# Mutating a nanobody against a YacL family protein

The target was a YacL family protein from *Pseudoalteromonas*.

Target sequence: MEYQFIRDPIAGLKVRISDEQALIARWLNEELDKSEVAELVARCHMMTKGQPAWVRLGNEIRFTLNADEALFEAHALFQEGDDISQYADDALELDDHGLVAGCGFEDFVALLMAWQAFIAGK

Starting nanobody sequence: DVQLVESGGGLVQPGGSLRLSCAASESNFRFSIMAWYRQGPGEQRELVAVISGSGLTRYADSVKGRFTISRDNAKNMVYLLMSNLRPEDTAVYYCNRFRREPWGQGTQVTVSS

Modelled complex:
């Protein structure tokens, strides 16, 4: 996973991640505050294999975590609304990279801790 | 890497049931949104059902209450249980990642008396 931390003069502190993982960047940038990041770091350190997945429902993104992997899913597609039959294939906008992302647990923890240090001013 | 093999199609009478299967051969299957699509004769391909890696589902209005999508992440499988089939459900059914190419060969479902 390739990522870059950015101090944007207008948007503030941000992370940019490759297209396949861009949803993870949106989640870090827009859906977690400092205290939530700290709580999640602590949760990651206590996770053991075989535990049920932990779920966080954010504003736009459903986060699922277990000791093997982290999963990020934009939940708008799965909410009630228009008939999905018209969304067959190859529309002009997002492919599934804008709707789902995931990574291994170790990669997630490394990213989360680096983000924590970055937003703390380190 | 996209190897998708649909199976389970066939000829059934109206009101009948079928279960379609899709074998996917990719290492990050559980991170995918998977979908079933169908294309009737002379028609555009349409989305039938979607399922997220965590098991969230949504259905086209035309199949709600009759079709059930499911997945088995340990086996890299997606299923479509079709009940109370109608002649209008006649189509080639395709499994794929949501809004991705290429397409598999599909599996033919024919609902006829």
């Amino acid at each position: 996973m390739e990522y870059q931390f950015i101090r944007d003069p207008i948007a503030g502190l941000k992370v940019r991640i490759s297209d396949e993982q861009a949803l993870i960047a949106r989640w870090l940038n827009e859906e977690l505050d400092k205290s939530e990041v700290a709580e999640l770091v602590a949760r990651c350190h206590m996770m053991t294999k075989g535990q049920p997945a932990w779920v966080r429902l954010g504003n736009e993104i459903r986060f699922t975590l277990n000791a093997d992997e982290a999963l990020f899913e934009a939940h708008a597609l799965f909410q009630e609304g228009d008939d999905i039959s018209q969304y067959a294939d190859d529309a002009l906008e997002l492919d599934d990279h804008g709707l789902v992302a995931g990574c291994g647990f170790e990669d997630f923890v490394a990213l989360l801790m680096a983000w924590q240090a970055f937003i703390a001013g380190k | 890497d996209v190897q998708l093999v649909e199976s389970g199609g066939g000829l059934v009478q109206p009101g009948g049931s079928l279960r379609l299967s899709c074998a996917a051969s990719e290492s990050n299957f559980r991170f995918s949104i998977m979908a079933w699509y169908r294309q009737g004769p002379g028609e555009q391909r349409e989305l039938v059902a979607v399922i997220s890696g965590s098991g969230l589902t949504r259905y086209a209005d035309s199949v709600k209450g009759r079709f059930t999508i499911s997945r088995d992440n340990a086996k890299n499988m997606v299923y479509l249980l079709m009940s109370n089939l109608r002649p209008e459900d006649t189509a080639v059914y395709y499994c794929n990642r949501f809004r991705r190419e290429p397409w598999g060969q599909g599996t033919q479902v024919t609902v006829s008396s």

Every structure and binding effect described here was predicted by computation rather than measured.

## Step 1: I33V/L56I

The takeaway for I33V/L56I was that predicted binding deteriorated sharply. In the binder, Ile33 of CDR1 had nestled against target Leu77, Phe78, Leu99 and Val100, and Leu56 of CDR2 against target Arg62 and Phe78. Both mutations kept hydrophobic character but changed shape, and the variant could not be placed reliably on the target.

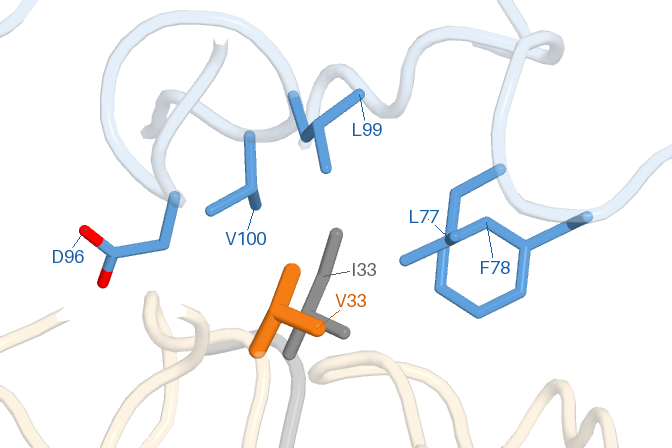
I33V beside target Leu77, Phe78, Leu99 and Val100, with the old side chain gray, the new one orange and target residues blue. These views use one predicted model apiece and draw its polar contacts as dashes; the description keeps to bonds found in a majority of the models.

## Step 2: F31L/R58Y

The expected effect of F31L/R58Y was much weaker binding. Binder Phe31 had rested on target Glu69, Gly102 and Cys103, while binder Arg58 hydrogen-bonded to the target backbone at Leu77, Gln79, Gly81 and Asp82. Tyrosine probably could not reproduce that network, but no dependable complex emerged to show it.

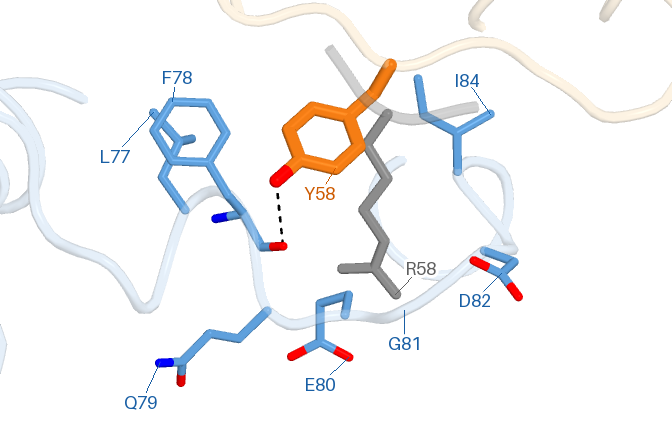
R58Y near target Leu77, Gln79, Gly81 and Asp82.

## Step 3: R58Y/R99S

R58Y/R99S greatly destabilized the modelled complex. Binder Arg99, in CDR3, had only grazed the target, so suspicion fell on losing Arg58's backbone bonds. Neither mutation was isolated, however, and the binding geometry was uncertain.

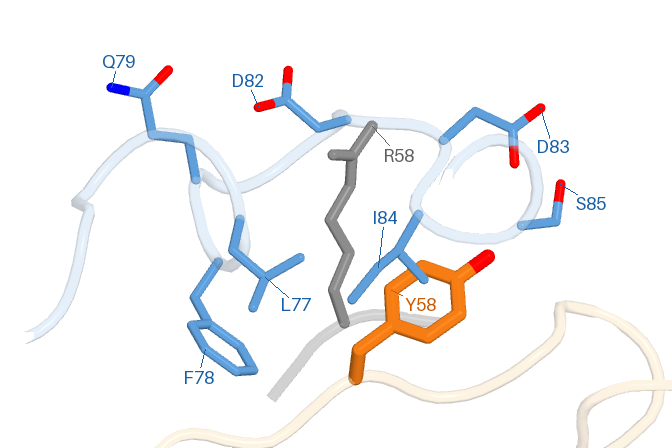
R58Y near target Phe78, Gln79, Asp82 and Ile84.

## Step 4: I33M/L56K

For I33M/L56K, the takeaway was a steep decline in predicted binding. Methionine lengthened the binder side chain facing target Leu77 and Val100, and lysine put a positive charge at a position bordering target Arg62. Crowding or repulsion was plausible, though the new contacts could not be established.

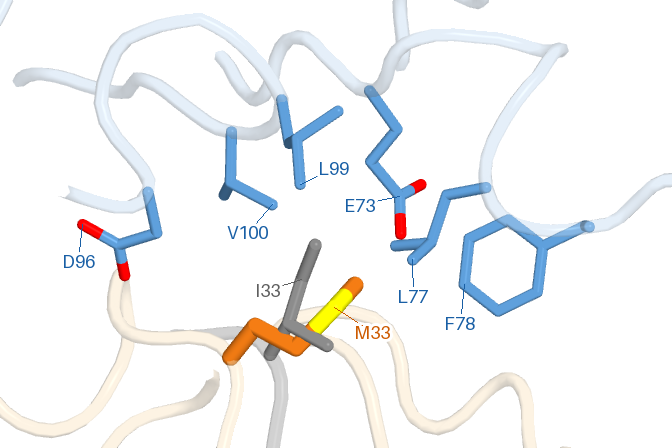
I33M among target Leu77, Phe78, Leu99 and Val100.

## Step 5: F31R/S52T

F31R/S52T was expected to make binding far weaker. It removed the binder's aromatic ring beside target Gly102 and enlarged binder Ser52, which had hydrogen-bonded to target Glu73 and touched Phe78. No convincing arrangement of the chains resulted.

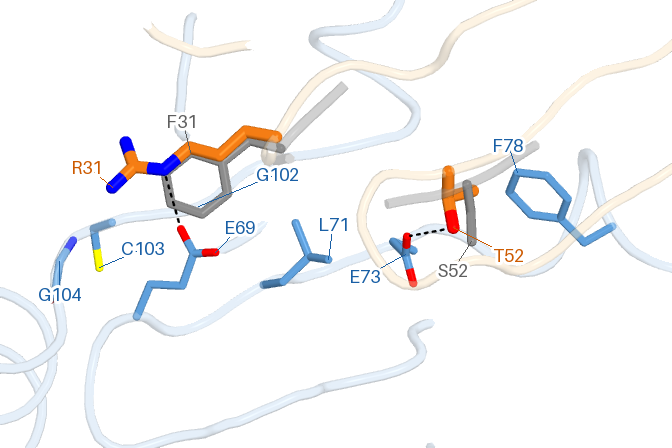
F31R/S52T with target Glu69, Glu73, Phe78 and Gly102.

## Step 6: S52T

S52T alone severely destabilized the computed complex, again leaving the binder's placement unresolved. Threonine retained a hydroxyl but added a methyl group, suggesting little spare room beside target Glu73 and Phe78. This mutation could have accounted for the previous result by itself.

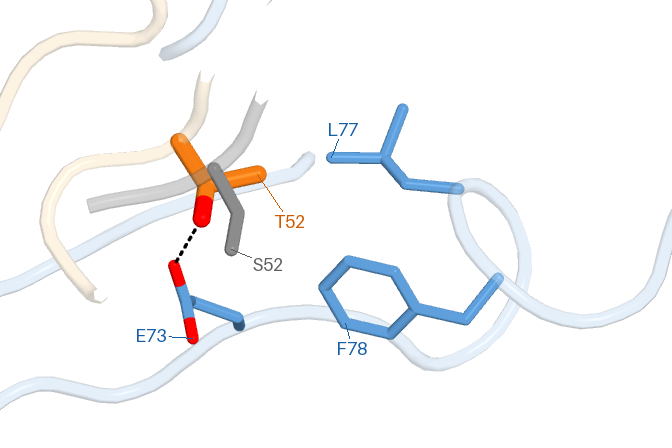
S52T beside target Glu73, Leu77 and Phe78.

## Step 7: I33D/R58S

The takeaway for I33D/R58S was that predicted binding fell drastically. Aspartate put a charge at a position facing the target's hydrophobic patch, and serine was probably too short to reach the backbone that binder Arg58 had held. Without a trustworthy structure, both explanations remained inferences.

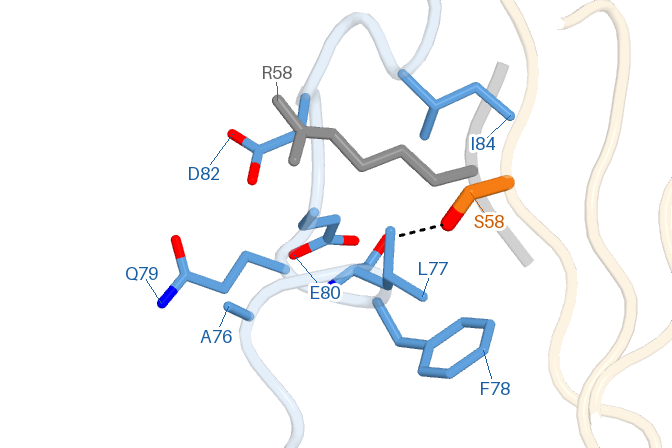
R58S near target Leu77, Phe78, Gln79 and Asp82.

## Step 8: R30H/F31Y

With R30H/F31Y, expected binding became neither clearly stronger nor weaker. Binder Arg30's salt bridge to target Glu69 gave way to hydrogen bonds from His30 and Tyr31, and the tyrosine lay against target Leu71 and Gly102. Binder Ile33 lost contact with target Leu77 and Val100, so gains and losses may have balanced. The starting design remained the parent sequence.

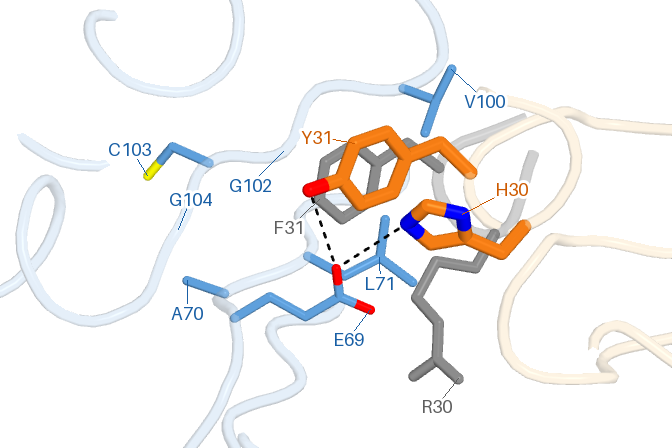
R30H/F31Y with target Glu69, Leu71 and Gly102.

## Step 9: S52G/R58Q

S52G/R58Q stabilized the modelled complex and gave the new parent sequence. Binder Gly52 surrendered serine's hydrogen bond to target Glu73. Binder Gln58 kept the packing against target Phe78 and Ile84 but, of arginine's backbone bonds, only that to Gln79.

Elsewhere, binder Val50 reached target Ile84, and binder Lys64 bonded to the backbone of target Asp82. Smaller side chains may have let the surfaces settle together, though neither mutation could be credited separately.

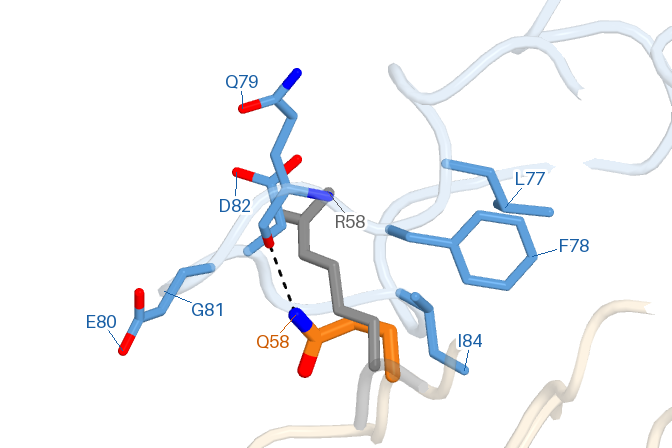
R58Q beside target Phe78, Gln79, Asp82 and Ile84.

## Step 10: T57F/Y59F

For T57F/Y59F, the takeaway was improved predicted binding, and both mutations were carried forward. Binder position 57 only brushed target Phe78 before and after, while position 59 lost a backbone hydrogen bond with target Ile84. These contacts did not explain the gain.

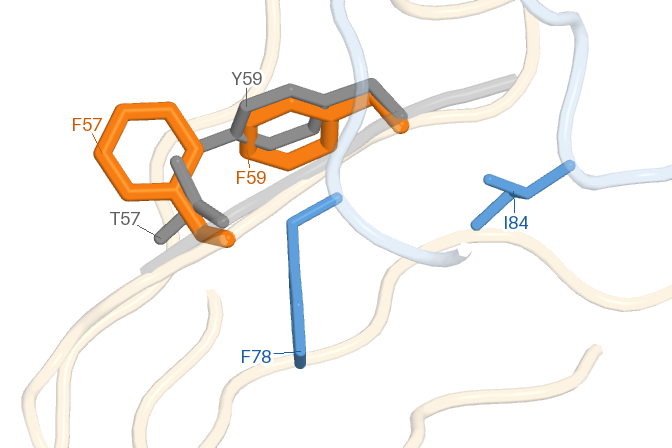
T57F/Y59F near target Phe78 and Ile84.

## Step 11: N28T/R99D

The expected effect of N28T/R99D was weaker binding. Binder position 28 made no lasting contact in either form, whereas Asp99 lost arginine's hydrogen bond to the backbone of target Tyr87. A negative charge may also have suited this acidic stretch of the target poorly.

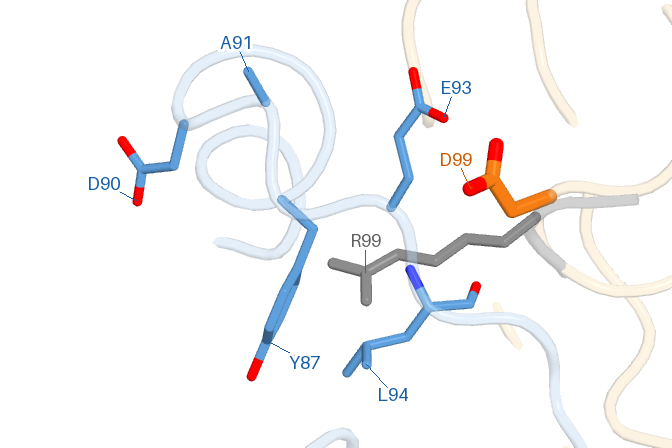
R99D near target Tyr87, Asp90 and Glu93.

## Step 12: S54R/R99S

S54R/R99S strongly destabilized the predicted complex. Binder Ser54 had hydrogen-bonded to target Arg62 and Glu73. Arginine let go of Glu73, reaching across target Thr64 and Leu71 to form a salt bridge with Glu69. Binder Ser99 bonded to the target backbone at Ala91 and Leu94 instead of Tyr87. The new contacts apparently could not replace the old.

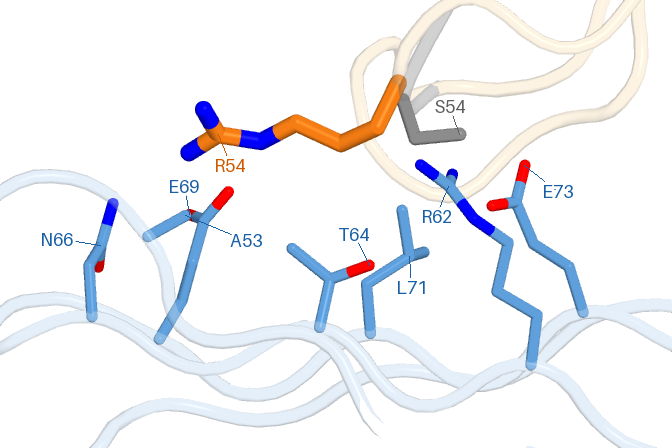
S54R with target Arg62, Thr64, Glu69, Leu71 and Glu73.

## Step 13: G53P

The takeaway for G53P was that predicted binding improved, so it joined the parent sequence. Binder Gly53 had made a backbone hydrogen bond to target Glu73, whereas proline laid its ring against target Leu71, Glu73 and Val100. Binder Phe31 also gained contact with target Leu71. Added packing, and perhaps a stiffer CDR2, seemed to outweigh losing both that bond and binder Arg100's salt bridge to target Asp96.

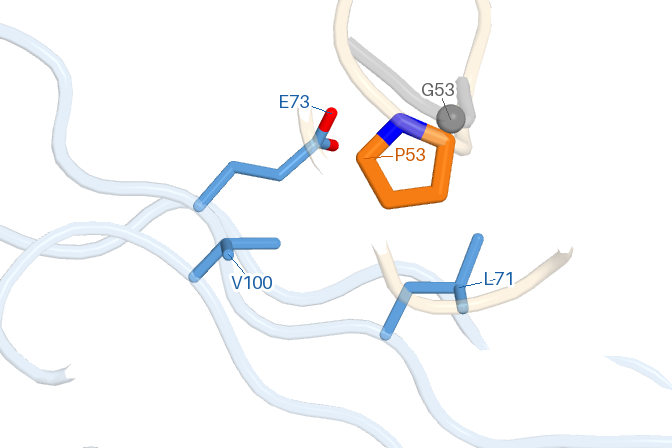
G53P beside target Leu71, Glu73 and Val100.

## Step 14: L56D/F59Y

L56D/F59Y was expected to weaken binding greatly. Binder Asp56 formed a salt bridge with target Arg62 and still touched Phe78, but lost leucine's contact with Glu73. Binder position 59 stayed peripheral. Placing a carboxylate near target Glu73 and Phe78 may have cost more than the bridge returned.

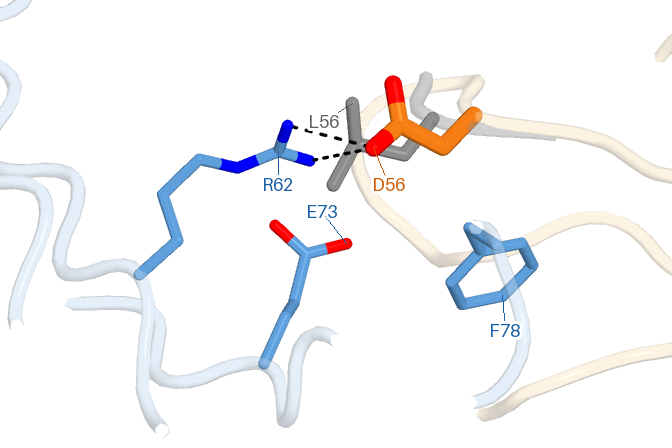
L56D among target Arg62, Glu73 and Phe78.

## Step 15: R30G/F59Y

R30G/F59Y destabilized the computed complex. Glycine removed binder Arg30's salt bridge to target Glu69 and, unlike the earlier histidine, offered no hydrogen bond in exchange. Binder Tyr59 hardly met the target, but it reversed part of a favorable pair and may have contributed.

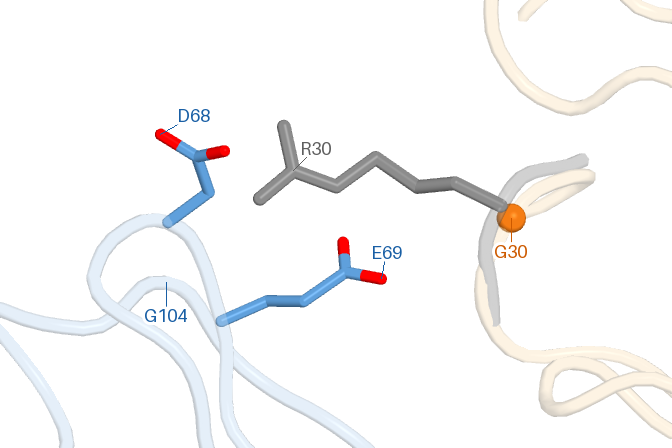
R30G near target Asp68, Glu69 and Gly104.

## Step 16: L56Y

For L56Y, the takeaway was a large drop in predicted binding. Binder Tyr56 hydrogen-bonded to target Arg62 but no longer touched Glu73. Meanwhile, binder Ser54 lost its bond to target Arg62, and binder Gln58 its packing against target Phe78. The bulky ring seemed to disturb its neighbors.

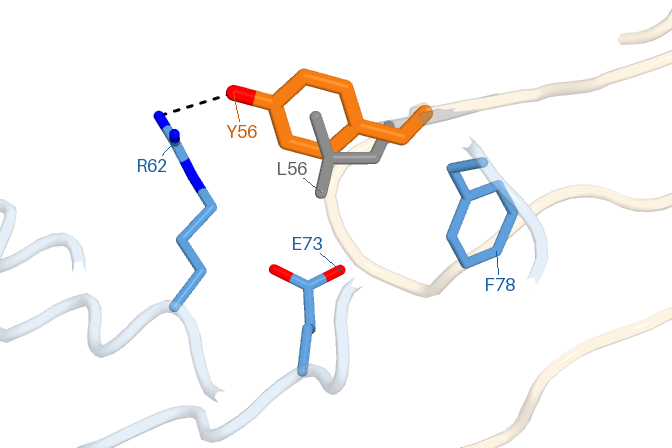
L56Y among target Arg62, Glu73 and Phe78.

## Step 17: I33V/R99K

The expected effect of I33V/R99K was weaker binding. Binder Val33 kept target Phe78 and Val100 and picked up Asp96, but lost Leu77 and Leu99. Binder Lys99 exchanged contact with target Glu93 for a bond to the Ala88 backbone. Poorer coverage of the hydrophobic patch was a plausible cause, though not an isolated one.

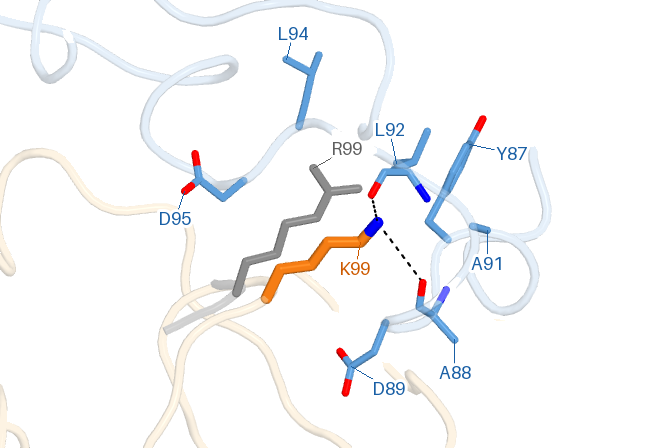
R99K near target Tyr87, Ala88 and Asp95.

## The resulting design

The best design came from step 13 and carried S52G/G53P/T57F/R58Q/Y59F, all in CDR2. Its predicted binding was far better than the starting nanobody's, and its interface was modelled with confidence.

Final sequence: DVQLVESGGGLVQPGGSLRLSCAASESNFRFSIMAWYRQGPGEQRELVAVIGPSGLFQFADSVKGRFTISRDNAKNMVYLLMSNLRPEDTAVYYCNRFRREPWGQGTQVTVSS

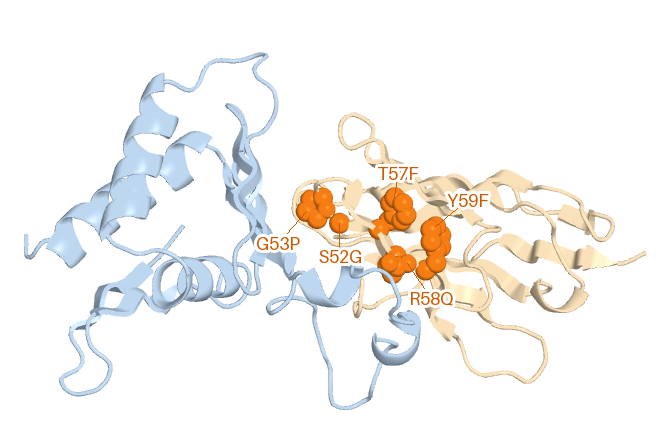
The whole final complex, with the target pale blue, the binder pale orange and the mutated side chains as orange spheres.

## What this target wanted from a binder

The predictions favored closely fitted hydrophobic packing, with binder Ile33, Val50 and Phe98 covering the patch around target Leu77, and binder Pro53 and an aromatic residue at 31 meeting target Leu71. Leucine suited binder position 56, beside target Arg62 and Phe78. Polar anchors surrounded this core: binder Arg30 to target Glu69, binder Ser54 to target Arg62 and Glu73, and binder Arg97 to target Asp96. Binder Gly52 with backbone-binding Gln58, and Phe57 with Phe59, were favored as pairs.

The clearest things to avoid in the binder were threonine at 52 and tyrosine at 56, each unfavorable alone. Paired mutations also cautioned against replacing Ile33, charging position 56, or placing glycine at 30, arginine at 54, tyrosine or serine at 58, or aspartate at 99. Overall, the predictions favored a compact, well-fitting CDR2 over one offering extra salt bridges.